# Designing a nanobody against a RING-CH-type domain

Our target is a RING-CH-type domain-containing protein from a Candidatus Rokubacteria bacterium.

Target sequence: MDAELIRAKIRHKLRTGDLPDRHLLVLAIGPGTGKRCNACDREIYPSDVQCQCDLAVGGGVWFHKTCFALWKRVLRG

Starting nanobody, numbered sequentially along the chain: QVQLVESGGGSVQAGGSLRLSCAASGSTSSIGIFGWFRQAPGKEREGVAALDTSSGSTYYADSVKGRFTVSLDNAKNTVYLQMNSLKPEDTALYYCAADDFEFRVVFYDDLYDYWGQGTQVTVSA

Backbone model:
């Protein structure tokens, strides 16, 4: 998926509250485990790098590492 | 948006001490973590020490525990690495890194978005 398309999805999800708009704790980095990426909505395959993150209020957020980087850039402006 | 400048590197004999400094500028109020990394010739870059700015927690690689100390001067936005009892195997290019997110995986260098250019430390026998 094109990076600009993923950024657009991220901006939309931030507006609707479907992604957090504040800092997360990165718990783990490793090969994908089949979780759905919260940014791009696609599966994170074992050949991908997965970021497992935690919300302050509980619950997990899962990203492709590349999508995590895009989400951080959108938050920074 | 954050700039990091290392200083304090140099040459020292084994058993000696050095203190590295990393001055942060720019959007420094948002920094959640500082890390020190090093890379020796022919080796992969490795984490050395890290400091979580919100909790004050410090982390060290096993190879440097008890010899190196990381600390932060909030007023100067400067993180330090005090290196004591230096060994020839500590010879490396030392990098300061930072990010605005907090990590539990503190030595995964790809998570850090802000990097200094590095300062050389050479320890002779």
């Amino acid at each position: 998926m094109d990076a600009e398309l993923i950024r657009a999805k991220i901006r939309h999800k931030l507006r609707t509250g479907d992604l957090p708009d504040r800092h997360l704790l990165v718990l783990a980095i490793g090969p994908g485990t089949g979780k759905r990426c919260n940014a791009c909505d696609r599966e994170i395959y074992p050949s991908d790098v997965q970021c497992q993150c935690d919300l302050a209020v509980g619950g997990g957020v899962w990203f492709h590492k590349t999508c995590f980087a895009l989400w951080k850039r959108v938050l920074r402006g | 948006q954050v700039q990091l400048v290392e200083s304090g590197g140099g040459s020292v004999q084994a058993g000696g001490s050095l203190r590295l400094s990393c001055a942060a500028s720019g959007s420094t109020s948002s920094i959640g973590i500082f890390g020190w990394f090093r890379q020796a010739p022919g080796k992969e870059r490795e984490g050395v020490a890290a400091l979580d700015t919100s909790s004050g927690s410090t982390y060290y690689a096993d190879s440097v525990k008890g010899r190196f100390t990381v600390s932060l001067d909030n007023a100067k936005n400067t993180v330090y690495l005090q290196m004591n009892s230096l060994k020839p195997e500590d010879t490396a290019l030392y990098y300061c890194a930072a990010d605005d997110f907090e990590f539990r995986v503190v030595f995964y260098d790809d998570l850090y978005d802000y990097w200094g250019q590095g300062t050389q430390v050479t320890v002779s026998a």

Every complex we discuss is a model, and every binding outcome is predicted from those models rather than measured.

## 1. Phe101 to Gln

We begin in the binder's CDR3 loop with Phe101 to Gln, and predicted affinity increases sharply. The phenylalanine lies against the target's Leu24, Trp71 and Lys72. Glutamine keeps the helix contacts with Trp71 and Lys72, adds Phe68, and hydrogen bonds to the backbone of Leu24. Next door, the binder's Glu102 gains its own backbone bond to Leu24.

The site seems to suit a side chain that can both nestle among aromatic rings and offer a polar tip. This variant becomes our template, the best design so far, on which we build.

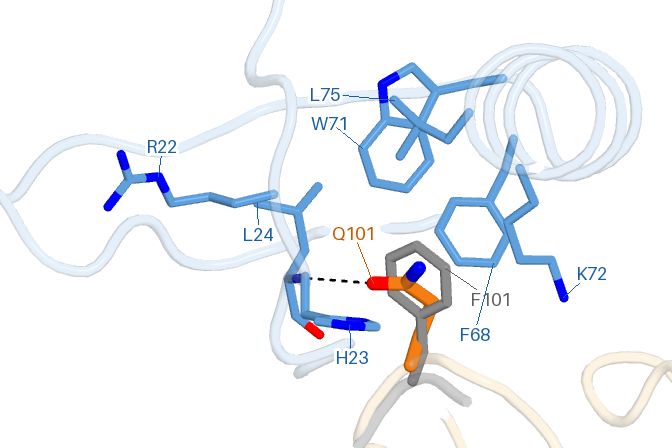
Phe101 to Gln near Leu24, Phe68, Trp71 and Lys72, with the old side chain gray, the new one orange and the target's residues blue. Throughout, dashed lines are the polar contacts of just the one model drawn; the description keeps to bonds found in a majority of the models.

## 2. Gln101 to Ser

At the same position we try Gln101 to Ser. The variant scores far below the template, and the model cannot place the binder with confidence. Serine is polar too, but probably too short to span the gap between the Leu24 backbone and the target's helix. We keep glutamine.

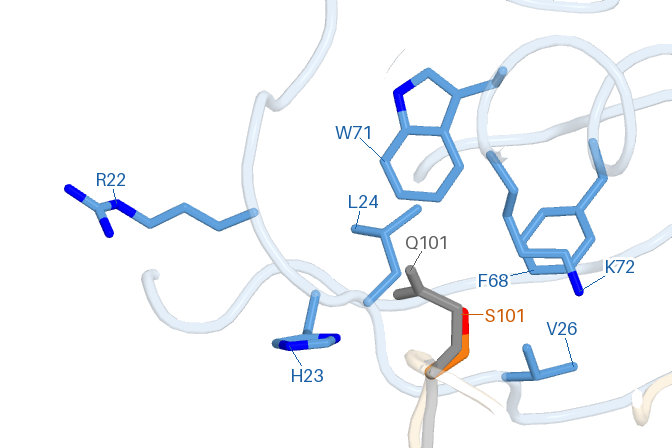
Gln101 to Ser, with the target's Leu24, Phe68, Trp71 and Lys72.

## 3. Glu102 to Arg

Now we reverse a charge with Glu102 to Arg, and the modelled interface improves. Both residues form backbone hydrogen bonds with the target's Leu24 and Val26 and rest against Leu25, at the edge of a strand. Farther along the loop, the binder's Asp110 gains a salt bridge to the target's Lys65, but the local contacts do not explain the gain. Arg102 joins the template.

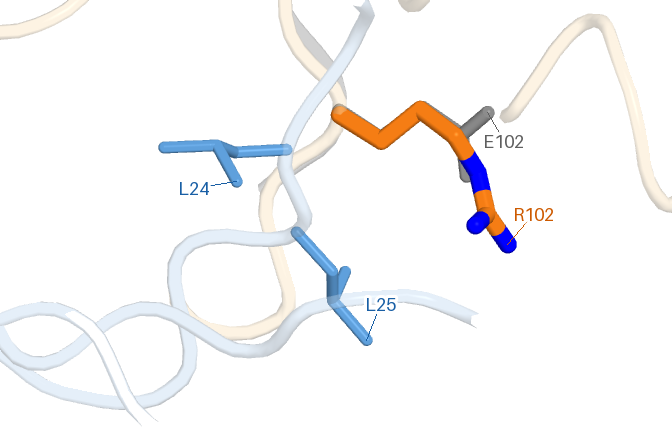
Glu102 to Arg beside the target's Leu24 and Leu25.

## 4. Asp100 to Gly and Arg102 to Ser

What happens when we combine Asp100 to Gly with Arg102 to Ser? Predicted affinity decreases. Serine preserves the strand contacts, and glycine keeps the backbone hydrogen bond to the target's His23, but the aspartate's salt bridge to the target's Arg76 is gone. The binder's Asp99 and Tyr114 also lose their bonds to that arginine.

A looser hold on Arg76 is a plausible cause, although we cannot separate the two substitutions. Neither is kept.

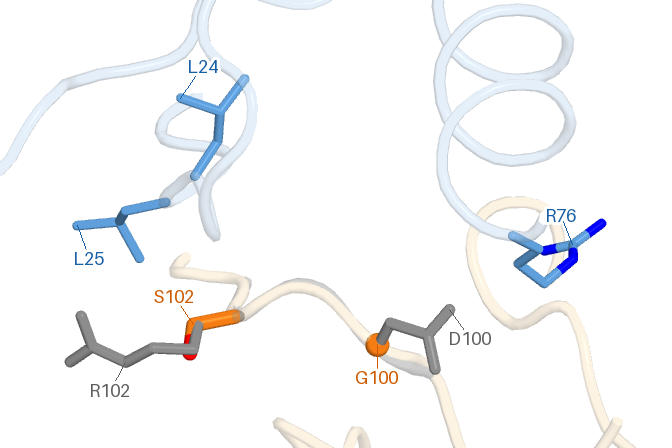
Asp100 to Gly and Arg102 to Ser, with the target's Leu24, Leu25 and Arg76.

## 5. Asp99 to Leu

With Asp99 to Leu, the modelled interface deteriorates badly, leaving no reliable binding arrangement. In the template, this aspartate forms salt bridges with Lys72 and Arg76, a turn apart on the target's helix. Leucine is roughly similar in shape but uncharged, so it presumably puts a greasy group where these positive side chains need a partner. Asp99 stays.

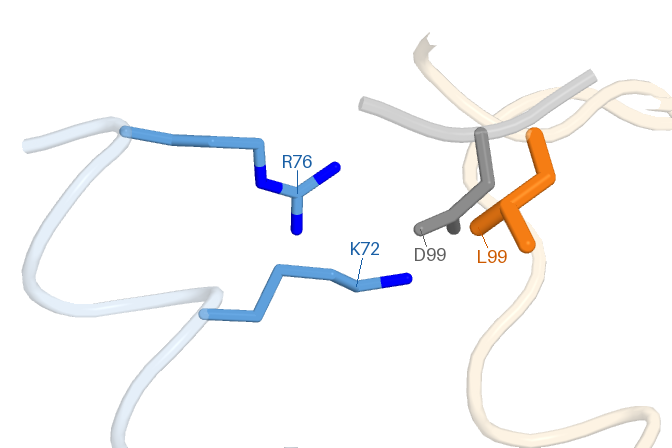
Asp99 to Leu beside the target's Lys72 and Arg76.

## 6. Asp113 to Gly

Toward the other end of CDR3 we make Asp113 to Gly, which scores well below the template. Asp113 pairs with the same target residues, Lys72 and Arg76, whereas glycine only grazes Lys72. The binder's Asp100 also loses its backbone bond to His23.

Both ends of our loop appear to supply negative charge to one basic patch, and glycine may loosen the loop as well. We retain the aspartate.

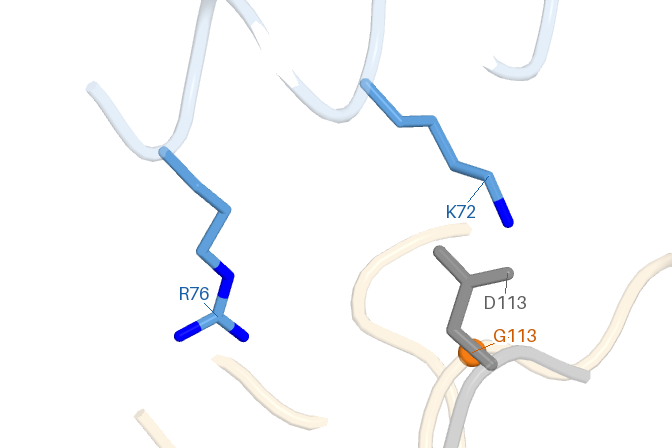
Asp113 to Gly, with the target's Lys72 and Arg76.

## 7. Asp100 to Glu and Phe103 to Leu

Next come Asp100 to Glu and Phe103 to Leu together, and predicted affinity increases. Glutamate maintains the salt bridge to the target's Arg76 and leans against His23, in place of the earlier backbone bond. The binder's Gln101 now touches His23 too. Leucine takes over the phenylalanine's hydrophobic contact with the target's Val26.

The longer acid may reach across this site more comfortably, or the smaller leucine may fit better; the pair does not tell us which. Both enter the template.

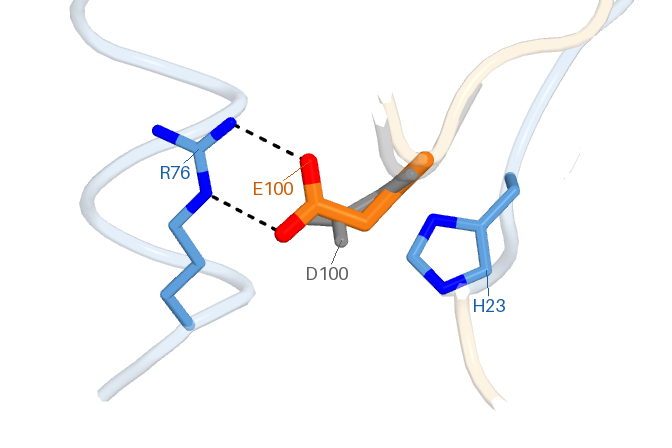
Asp100 to Glu with the target's His23 and Arg76.

## 8. Leu103 to Ile

Swapping isomers, Leu103 to Ile, leaves predicted affinity essentially unchanged. Leucine sits against the target's Val26, while isoleucine only brushes Leu25 and Val26. Meanwhile the binder's Leu111 picks up a contact with Val26, which may compensate. The position seems tolerant of a change in hydrophobic shape, and we stay with leucine.

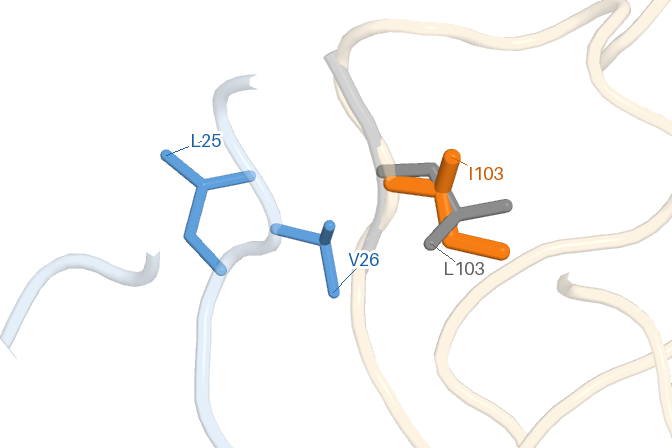
Leu103 to Ile next to the target's Leu25 and Val26.

## 9. Tyr114 to Ala

Trimming Tyr114 to Ala gives a variant that scores below the template. Tyrosine both hydrogen bonds to the target's Arg76 and lies against it, while alanine makes no lasting contact with the target. Notice that the binder's Asp99 also loses its salt bridge to Arg76. The tyrosine may help hold the arginine where the acids can reach it. It remains in the template.

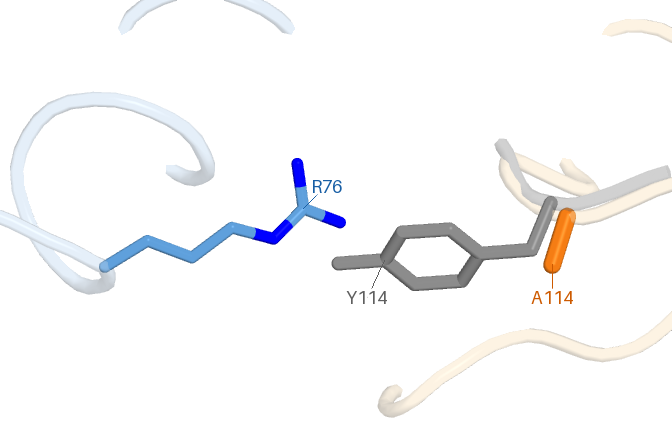
Tyr114 to Ala beside the target's Arg76.

## 10. Arg102 to Lys

We exchange one basic residue for another with Arg102 to Lys, and predicted affinity decreases steeply. Lysine makes the same backbone bonds to the target's Leu24 and Val26 and the same contact with Leu25. Elsewhere, the binder's Asp99 loses its bridge to Arg76.

These contacts hardly account for so large a drop, but positive charge alone does not appear to be what favors arginine. We keep Arg102.

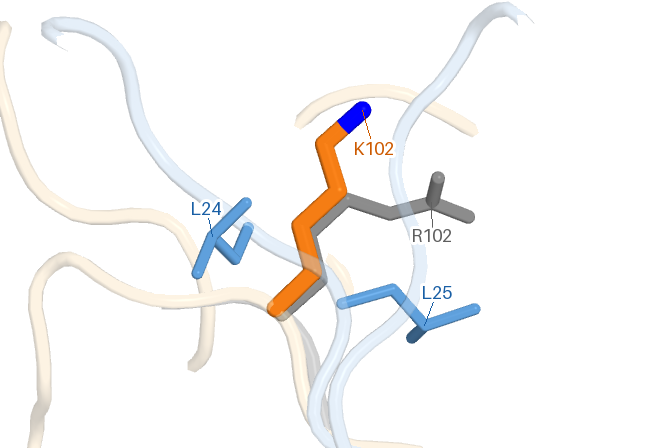
Arg102 to Lys, with the target's Leu24 and Leu25.

## 11. Leu111 to Pro

For Leu111 to Pro, the modelled interface deteriorates markedly. Leucine touches both Ile29 on the target's strand and Phe68 on its helix, and its backbone hydrogen bonds to Lys72. Proline keeps Ile29 and that bond but no longer reaches Phe68. The binder's Gln101 loses contact with Lys72, and Asp99 with Arg76.

Proline's compact ring probably fills this hydrophobic space less well and may also bend the loop. Leucine stays.

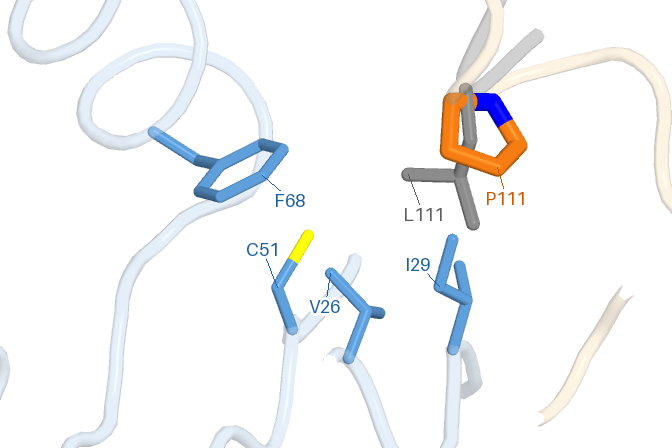
Leu111 to Pro among the target's Val26, Ile29, Cys51 and Phe68.

## 12. Glu100 to Ser

When we change Glu100 to Ser, predicted affinity decreases. Serine makes a backbone hydrogen bond to the target's His23, but gives up the glutamate's close fit against that residue and its salt bridge to Arg76. The binder's Asp99 loses its bridge to Arg76 as well. Either length or charge could matter here, since serine has less of both. The template is unchanged.

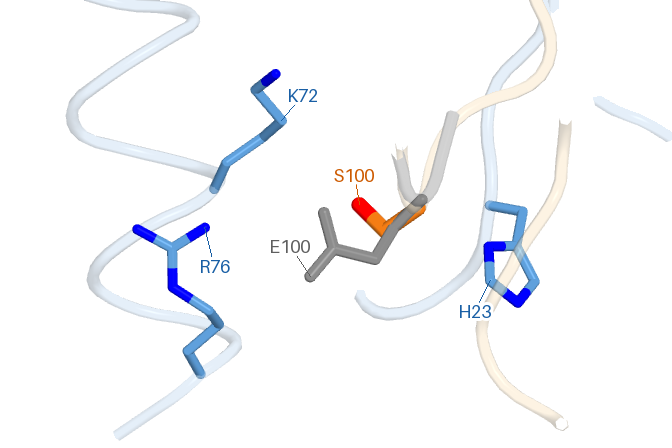
Glu100 to Ser, with the target's His23, Lys72 and Arg76.

## 13. Asp99 to Thr and Arg102 to Ser

The pair Asp99 to Thr and Arg102 to Ser scores far below the template. Serine again preserves the strand contacts. Threonine, however, has no stable contact with the target, where aspartate bridged Lys72 and Arg76, and the binder's Gln101 and Leu111 also let go of Lys72.

Given what leucine did at position 99, the missing charge is a likely contributor, though Ser102 may share the cost. We adopt neither.

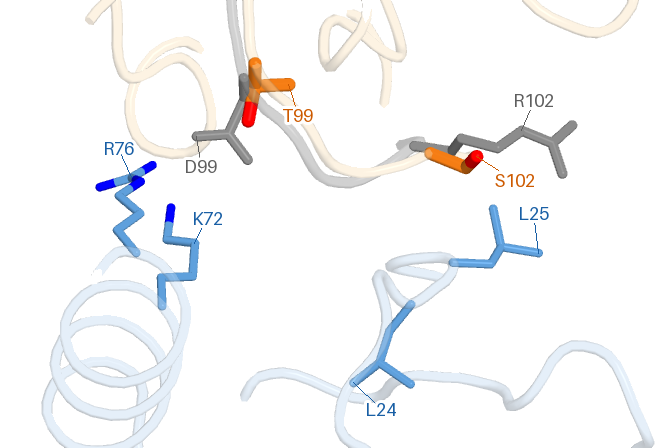
Asp99 to Thr and Arg102 to Ser, with the target's Leu24, Leu25, Lys72 and Arg76.

## 14. Gln101 to Phe and Tyr108 to Phe

Here we combine Gln101 to Phe with Tyr108 to Phe, and the modelled interface deteriorates severely. At position 108, either ring rests on the target's Ile29. At position 101, phenylalanine touches Leu24, Trp71 and Lys72 but loses the hydrogen bond to Leu24 and the contacts with His23 and Phe68. The binder's Arg102 also loses its backbone bond to Leu24.

This largely mirrors our first variant, which points to position 101, although a cost from removing the tyrosine hydroxyl remains possible. Both substitutions are dropped.

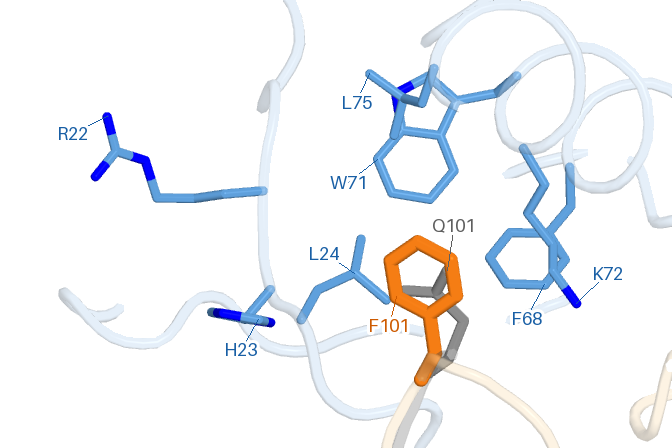
Gln101 to Phe near the target's His23, Leu24, Phe68, Trp71 and Lys72.

## 15. Val105 to Tyr and Asp113 to Ala

With Val105 to Tyr and Asp113 to Ala, predicted affinity decreases greatly, and the model finds no dependable placement for the binder. Valine only skims the target's strand from Val26 to Ile29, and a bulky tyrosine might crowd it. Alanine cannot make the aspartate's salt bridges to Lys72 and Arg76. Because glycine at position 113 was already very costly, we cannot judge the tyrosine on its own. The template stands.

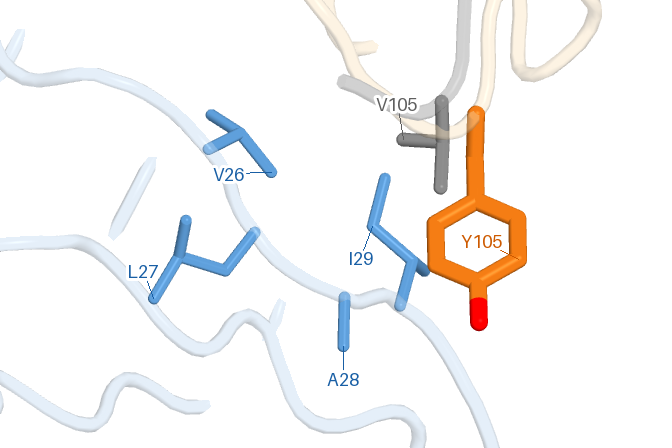
Val105 to Tyr along the target's Val26, Leu27, Ala28 and Ile29.

## 16. Glu100 to Gln

Replacing an acid with its amide, Glu100 to Gln, yields a variant that scores below the template. Glutamine still touches the target's His23 and Arg76 but cannot form the salt bridge, and the binder's Asp99 and Tyr114 lose their bonds to Arg76 too. With size almost unchanged, we can infer that the charge matters, in keeping with the serine and glycine variants. We keep Glu100.

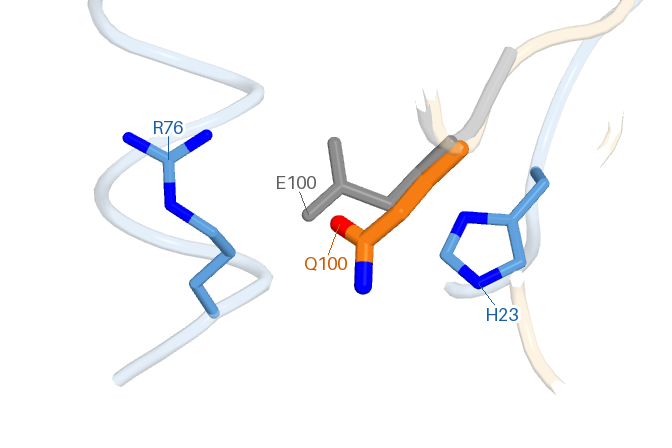
Glu100 to Gln with the target's His23 and Arg76.

## What this target wants from a binder

Our best design is variant 7, carrying Asp100 to Glu, Phe101 to Gln, Glu102 to Arg and Phe103 to Leu. It scores far above the starting nanobody, and its interface is modelled with confidence.

Final sequence: QVQLVESGGGSVQAGGSLRLSCAASGSTSSIGIFGWFRQAPGKEREGVAALDTSSGSTYYADSVKGRFTVSLDNAKNTVYLQMNSLKPEDTALYYCAADEQRLRVVFYDDLYDYWGQGTQVTVSA

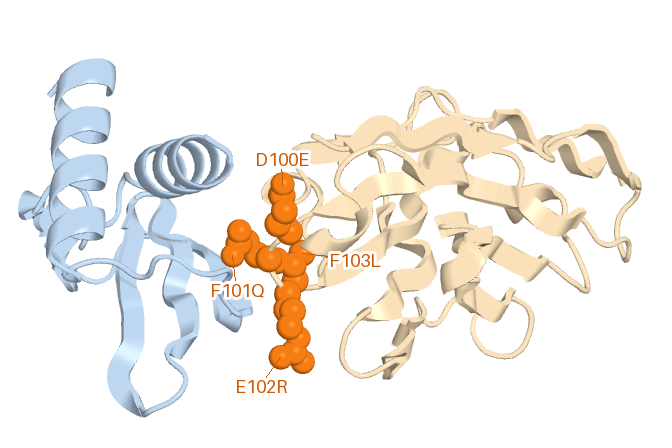
The final complex, with the target pale blue, the binder pale orange and the side chains that differ from the start as orange spheres.

The predictions favor a CDR3 that engages the target's helix and strand together. Facing the helix's Lys72 and Arg76, they favor acids at binder positions 99, 100 and 113, supported by Tyr114. At 101 they favor glutamine, long enough to reach the helix aromatics and able to hydrogen bond to the Leu24 backbone.

Along the strand, the backbones of the binder's Arg102 and Arg104 pair with the target, and arginine is preferred at 102 for reasons the contacts leave open. Hydrophobic side chains complete the fit: leucine or isoleucine at 103 near Val26, and leucine at 111 between Ile29 and Phe68.

The models argue against neutralizing any of the acids around Arg76, trimming Tyr114, placing serine or phenylalanine at 101, or putting proline at 111. They also caution against assuming that lysine can stand in for arginine at 102.